Side-chain replacements in a minibinder against a four-helix bundle protein

The target was a four-helix bundle protein from Bacteroidota. Its binding site combined residues near the N-terminus with the C-terminal helix and the tail beyond it.

Target sequence: MEYIELEVWKESRIWVNNLYEITKKFPKDELYRLTSQMRRSAVSIPSNIAEGCGRRTSADTIQFLHVSRGSLYELETQLYLALDQNYVETEKHQILLSQILKCKKLLNGFINYYKIDKL

Starting binder, 79 residues: QINLDGKNGKEVIEALYEEQDEEAPKLSDEKQEILNDAIYELAMMAQLMEKMSDNEKSKKRVMKEIKKRLKELEKKLAQ

The predicted pose of the binder on its target:
Amino acid sequence: MEYIELEVWKESRIWVNNLYEITKKFPKDELYRLTSQMRRSAVSIPSNIAEGCGRRTSADTIQFLHVSRGSLYELETQLYLALDQNYVETEKHQILLSQILKCKKLLNGFINYYKIDKL
Amino acid sequence: QINLDGKNGKEVIEALYEEQDEEAPKLSDEKQEILNDAIYELAMMAQLMEKMSDNEKSKKRVMKEIKKRLKELEKKLAQ
Repeated sequence: MEYIELEVWKESRIWVNNLYEITKKFPKDELYRLTSQMRRSAVSIPSNIAEGCGRRTSADTIQFLHVSRGSLYELETQLYLALDQNYVETEKHQILLSQILKCKKLLNGFINYYKIDKL
Repeated sequence: QINLDGKNGKEVIEALYEEQDEEAPKLSDEKQEILNDAIYELAMMAQLMEKMSDNEKSKKRVMKEIKKRLKELEKKLAQ
């Protein structure tokens, strides 16, 4: 299946790039803390979407989509933590949260599609 | 109110986003969020129906669910 055409994958790819640019501005002492954790969470989202598309059963696919959704919640939390430390400006933070919310709803649609298919 | 009969997944996505653009400015902030959330979920379902379902029975099931959820959305926005 050609997951690279899926809107949810395209959206997650774009803001992974944005996240890498934002975290470059974080203090160097965060490199192995908040910076690495946020980048890991961000990369996990499109990675698990793609892995789910390679699975044979809807149940296996849904498992990977849930991992992606969990990583979205983790990243959302980490963005609030970055805001608290003033690493991210309020306006930029709001834009990123809006993008995360959109991705959550696209993922829910993806999960719902496979739940219908099990019927 | 959207008529989805006969539409493929791409046409469904277009219709959903056109409805979002037309109706969202008329709604309270809370109802805008409800509309936006539903539209993103439904658009993803429609995209997958088009790209992944080779079975007409499966496409009909997905389309039926999209129509059901859209009707439920309209009820939520009307209250």

All structures here were modelled, and all binding outcomes were predicted from them rather than measured.

At the start, the binder's second helix supplied most of the interface, from Asp37 to Met52, while its third helix met the target's Asn112, Tyr113, Ile116 and Asp117. Each variant was made from, and compared with, the baseline, meaning the best design up to that point.

Swapped into the starting design, M44E greatly impaired predicted binding. The binder's Met44, on the second helix, had nestled among the target's Leu6, Val8, Leu106, Gly109 and Phe110. Glutamate probably paid heavily for bringing a charge into this nonpolar patch, and no reliable complex emerged.

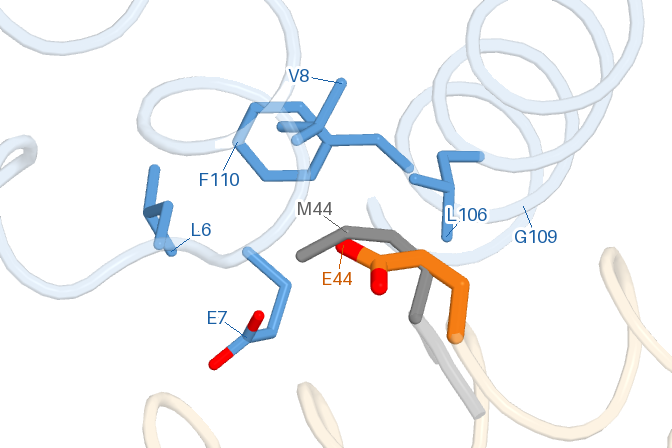
M44E near target Leu6, Val8, Leu106 and Phe110, with the old side chain gray, the new one orange and target residues blue. In every panel, a dashed line is a polar contact in that particular model; the description keeps to bonds found in a majority of the models.

Given M44E, L48I and K51Y, the binder was expected to bind far worse. Its Leu48 had touched the target's Leu6, Phe110 and Tyr113, and its Lys51 had formed a salt bridge with target Glu5. Since M44E was damaging alone, this result said little about the other replacements.

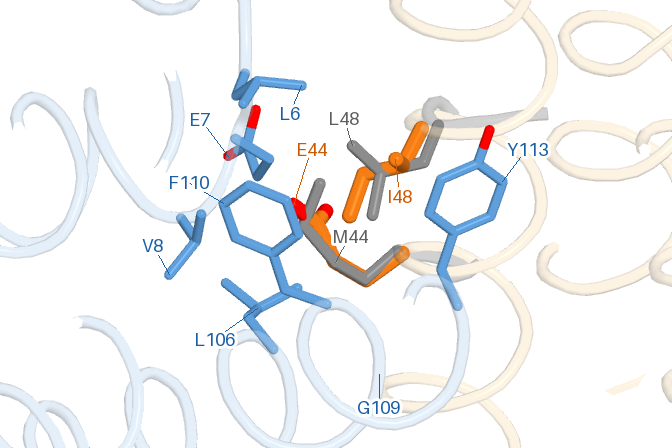
M44E and L48I near target Leu6, Phe110 and Tyr113.

Introducing D37P, L48M and K51R left predicted affinity about unchanged, and the baseline stood. On the binder, Pro37 gave up a salt bridge to target Lys105 but touched both it and Leu101. Met48 additionally reached target Met1 and Tyr114, and Arg51 preserved the charge pairing with target Glu5. Gains and losses may have cancelled.

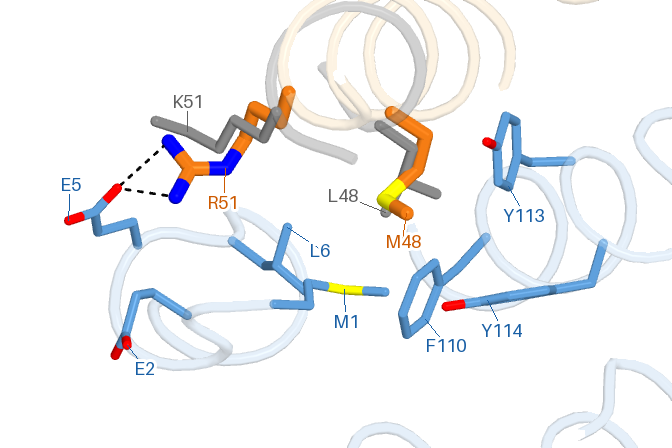
L48M and K51R near target Met1, Glu5, Tyr113 and Tyr114.

In silico, the affinity of the Y40F, R61Y, E65L variant fell far below the baseline's. The binder's Tyr40 had rested against target Lys102 and Lys105, its Arg61 had paired with target Asp117, and its Glu65 had touched target Ile116. Losing the arginine's charge was a plausible cause, but there was no dependable model to check.

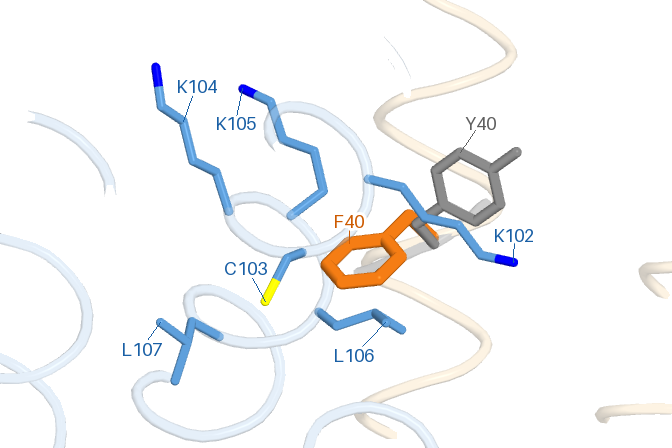
Y40F near target Lys102, Lys105 and Leu106.

Versus the baseline, the L48A, M52W, S53R variant was predicted to bind better, and it became the new baseline. The binder's smaller Ala48 still touched target Phe110 and Tyr113. Its Trp52 spread across target Glu2, Tyr3, Leu6, Cys53, Phe110 and Tyr113 and hydrogen-bonded to Tyr114. In the binder's loop, Arg53 leaned on target Tyr113, which serine had only grazed. The broader packing may have outweighed a lost salt bridge to target Glu5, though no single replacement could be credited.

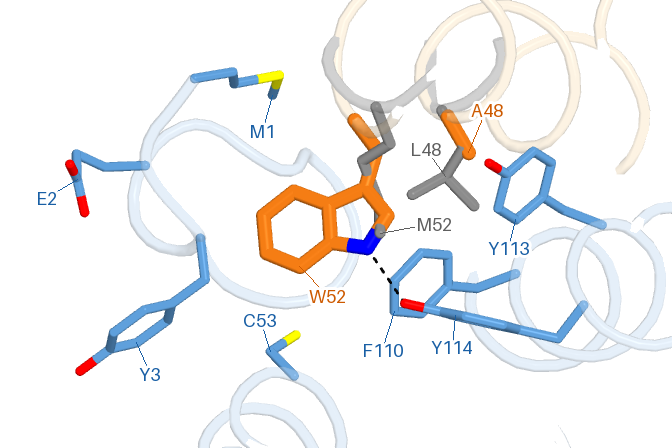
M52W and L48A near target Tyr3, Phe110, Tyr113 and Tyr114.

Placed in this baseline, M44Y, R53T and V62M severely weakened modelled binding, leaving no credible docking arrangement. Tyrosine may have been too bulky and rigid for the patch that held the binder's Met44. The other replacements altered binder residues lying against target Tyr113, so they could also have contributed.

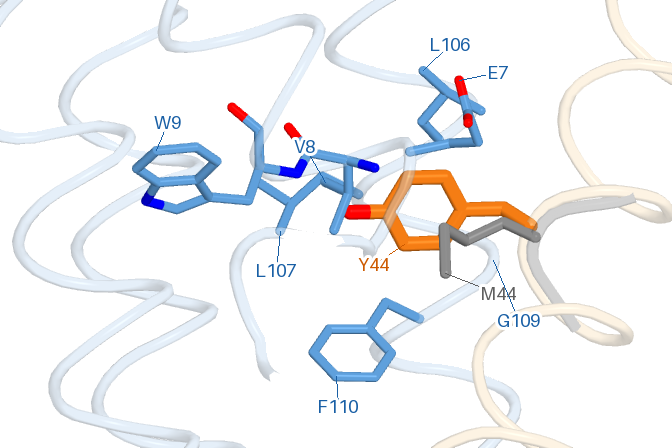
M44Y near target Val8, Leu106, Gly109 and Phe110.

With R69H, the binder was predicted to bind much more weakly. Its Arg69, on the third helix, had lain against target Asn112, whereas histidine made no consistent contact with the target. The shorter side chain probably could not span the gap, although that small change in contacts hardly explained so large a decline.

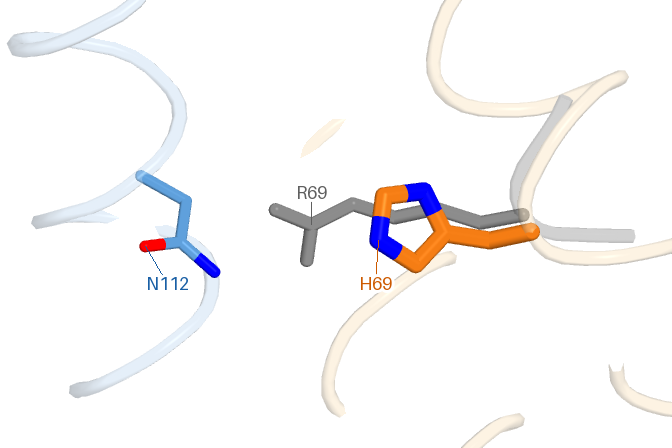
R69H near target Asn112.

Introducing M49V, R53T and R61K sharply decreased computed affinity. The binder's Met49 had only brushed target Tyr113, while its Arg53 had packed there. Its Arg61 had hydrogen-bonded to the backbone of target Ile116 and Asp117. Lysine offers a less extensive array of hydrogen-bond donors than arginine, which may have mattered, but the new contacts could not be established.

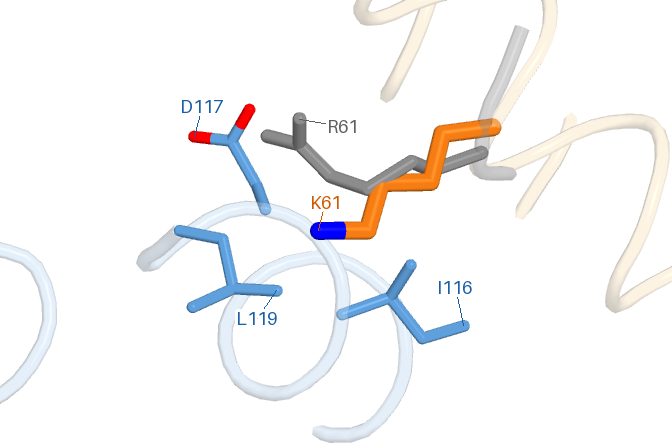
R61K near target Ile116, Asp117 and Leu119.

In silico, the Y40V, M44N, R61I variant's affinity declined steeply, and its placement was uncertain. The replacements removed a ring lying against target Lys102, put a polar amide into the nonpolar patch, and eliminated the side chain that bonded to the backbone of the target's tail. Any of these could have been costly.

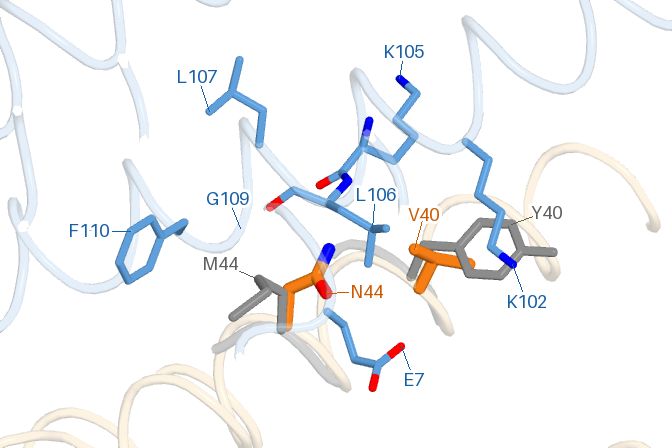
M44N and Y40V near target Lys102, Leu106 and Phe110.

Compared with the baseline, W52N was predicted to bind better, and it was carried forward alongside Ala48 and Arg53. The binder traded tryptophan's broad packing for a hydrogen bond from Asn52 to target Tyr113. A small polar group perhaps fitted this end of the helix more comfortably. The contacts alone did not explain the gain, a reminder that a side chain can touch much of the target without being the most favorable choice.

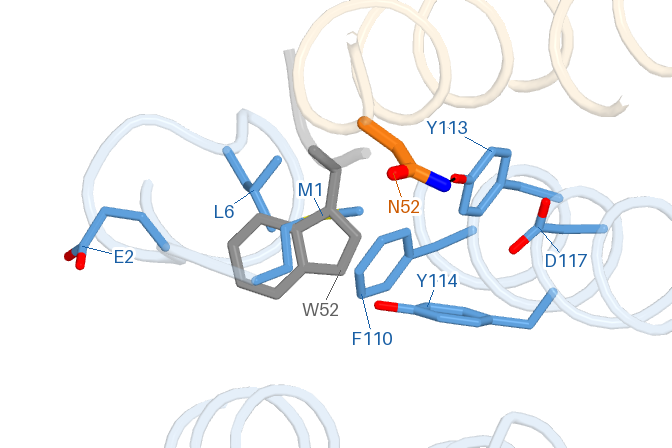
W52N near target Leu6, Phe110, Tyr113 and Tyr114.

Swapped into the new baseline, M49W, S58N and R61W greatly impaired predicted binding. The binder's Ser58 and Arg61 had both hydrogen-bonded to target Asp117, the arginine through that residue's backbone. Disturbing these polar links while adding two large rings probably spoiled the fit, though no trustworthy structure showed how.

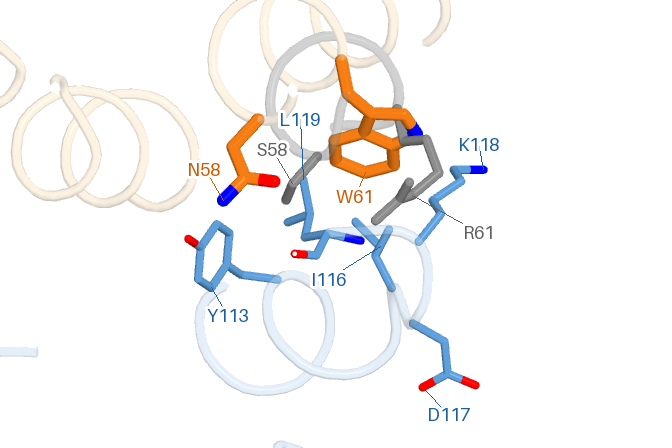
R61W and S58N near target Ile116, Asp117 and Leu119.

Given E41Q, M45F and A48Q, the binder was expected to bind far worse. Its Glu41 had lain against target Lys105 and Asn108, its Met45 against target Gly109 and Asn112, and its Ala48 against the target's aromatic Phe110 and Tyr113. The variant found no convincing position. Lost charge, crowding near the glycine and an amide against the rings were all possible causes.

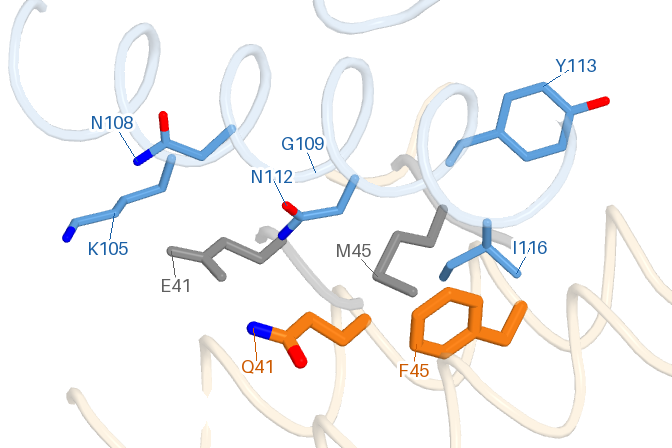
E41Q and M45F near target Lys105, Asn108, Gly109 and Asn112.

Introducing D37V decreased predicted affinity. The binder's Val37 still touched target Lys105 but could not form aspartate's salt bridge. This suggested that the charge helped, although the earlier variant containing Pro37 had lost the same bridge without a net penalty, perhaps through compensating contacts.

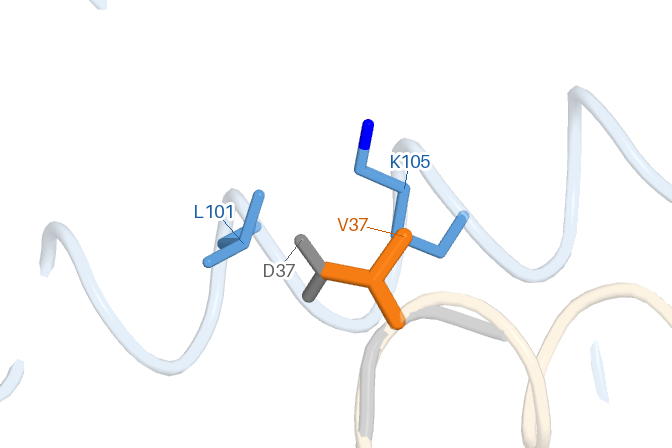
D37V near target Leu101 and Lys105.

In silico, the M44L variant's affinity declined relative to the baseline, though less drastically than with glutamate there. The binder's Leu44 kept contact with target Val8, Leu106, Gly109 and Phe110, exchanging Leu6 for Glu7. Being nonpolar was apparently not enough, and methionine's flexible, unbranched chain may have followed the surface better.

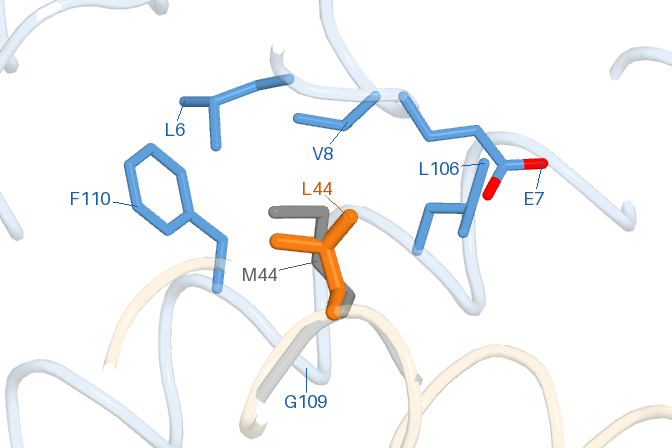
M44L near target Leu6, Glu7, Val8 and Phe110.

Versus the baseline, the D37E, M44Q, R61K variant was predicted to bind far worse, with no well-defined complex. The replacements at binder positions 37 and 61 conserved charge while changing geometry. Glutamine resembles methionine in length but is polar, making it a likely, though unproven, source of trouble in the nonpolar patch.

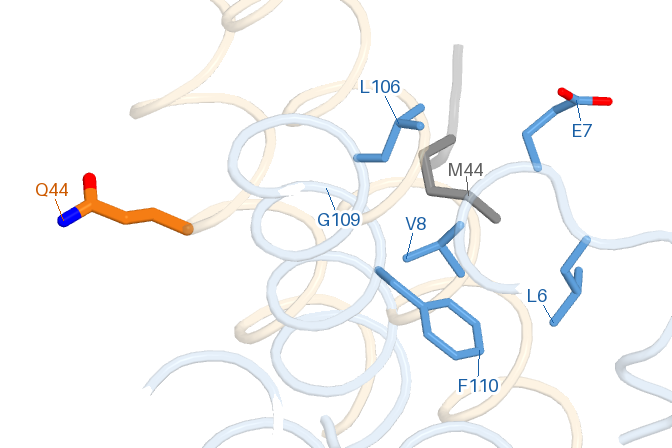
M44Q near target Leu6, Val8, Leu106 and Phe110.

Built into the baseline, E41D, N52D and S58G strongly impaired modelled binding. The binder's Asp41 hydrogen-bonded to target Asn112 instead of resting on Lys105 and Asn108. Its Asp52 kept the bond to target Tyr113 but brought a negative charge close to Asp117, and its Gly58 lost serine's bond to that same aspartate. New hydrogen bonds from binder Asn55 to target Tyr113 and Asp117 apparently did not compensate.

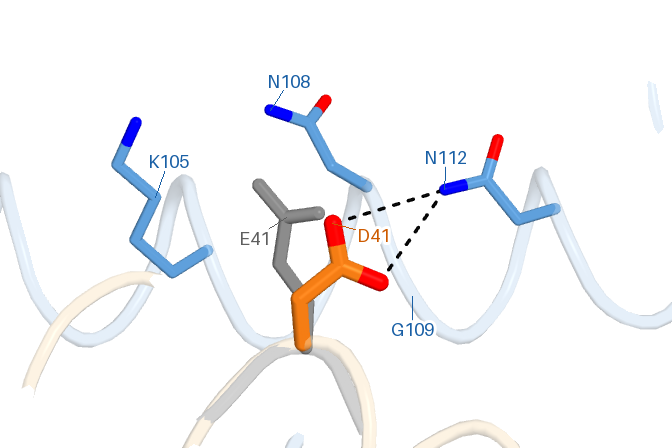
E41D near target Lys105, Asn108 and Asn112.

With E41D alone, the binder was again expected to bind far worse, and this time it could not be placed reliably. Aspartate keeps glutamate's charge but is one carbon shorter, so reach toward target Lys105 and Asn108 seemed important. This replacement might have accounted for much of the preceding decline.

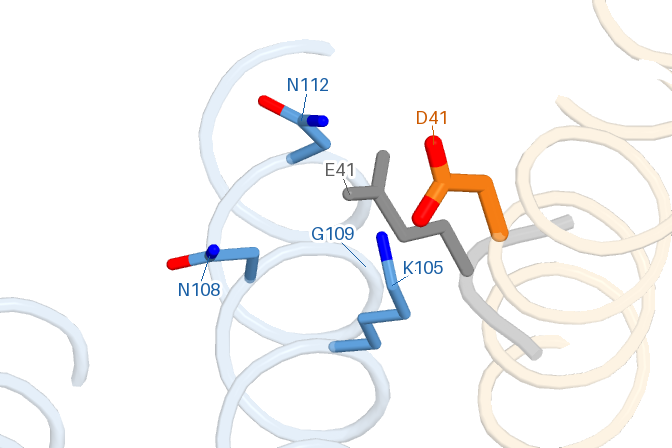
E41D beside target Lys105, Asn108, Gly109 and Asn112.

Introducing E41A, A48L and N52L greatly decreased computed affinity and left the binding geometry unresolved. Alanine shortened binder position 41 further, and leucine at 52 could not hydrogen-bond to target Tyr113. Leucine at 48 had been accommodated in the starting binder, which made the other two the likelier causes.

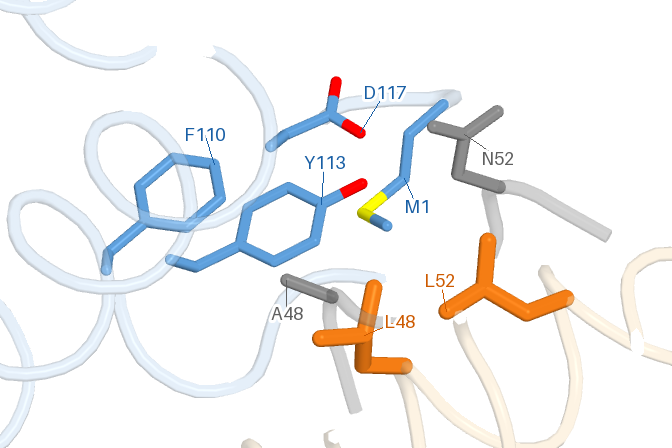
A48L and N52L near target Met1, Phe110 and Tyr113.

In silico, the Y40L, Q47E, E65A variant's affinity improved over the baseline, and all three replacements were kept. The binder's Leu40 retained tyrosine's contacts with target Lys102, Lys105 and Leu106, and its Ala65 still touched target Ile116. Its Glu47 kept a hydrogen bond to the backbone of target Glu7, while its Lys51 took over the one to target Glu5. Removing a charge beside the nonpolar isoleucine may have helped, but the contributions could not be separated.

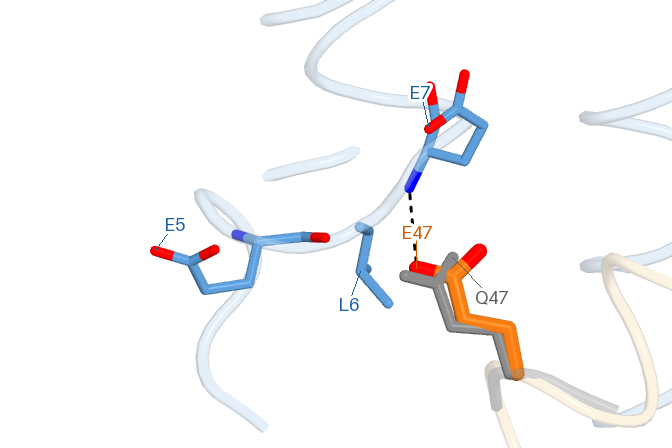
Q47E near target Glu5, Leu6 and Glu7.

That variant was the best design overall. It differed from the start by Y40L, Q47E, L48A, M52N, S53R and E65A, and was predicted to bind far better, with a confidently modelled interface.

Final sequence: QINLDGKNGKEVIEALYEEQDEEAPKLSDEKQEILNDAILELAMMAEAMEKNRDNEKSKKRVMKAIKKRLKELEKKLAQ

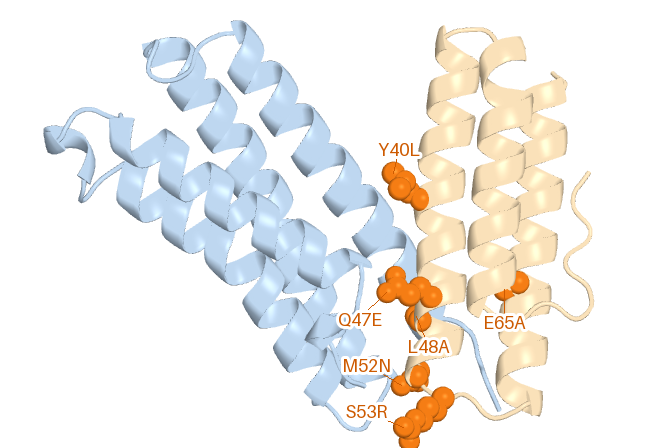
The whole final complex, with the target pale blue, the binder pale orange and side chains that differ from the start as orange spheres.

For this target, the predictions favored a binder helix centered on a flexible, nonpolar Met44, set against target Val8, Leu106, Gly109 and Phe110. Single replacements also supported the binder's acidic Asp37 opposite target Lys105, its full-length Glu41 beside target Lys105 and Asn108, its small polar Asn52 bonded to target Tyr113, and its long Arg69 reaching target Asn112. Evidence from combined replacements was less direct, but favored leucine at binder position 40, glutamate at 47, alanine at 48 and 65, and keeping Ser58 and Arg61 to hydrogen-bond with the target's tail. The predictions argued against charge or branching at binder position 44, and probably against polar or aromatic groups there. They also disfavored shortening binder residues 41 or 69 and, more tentatively, placing an acid near target Asp117.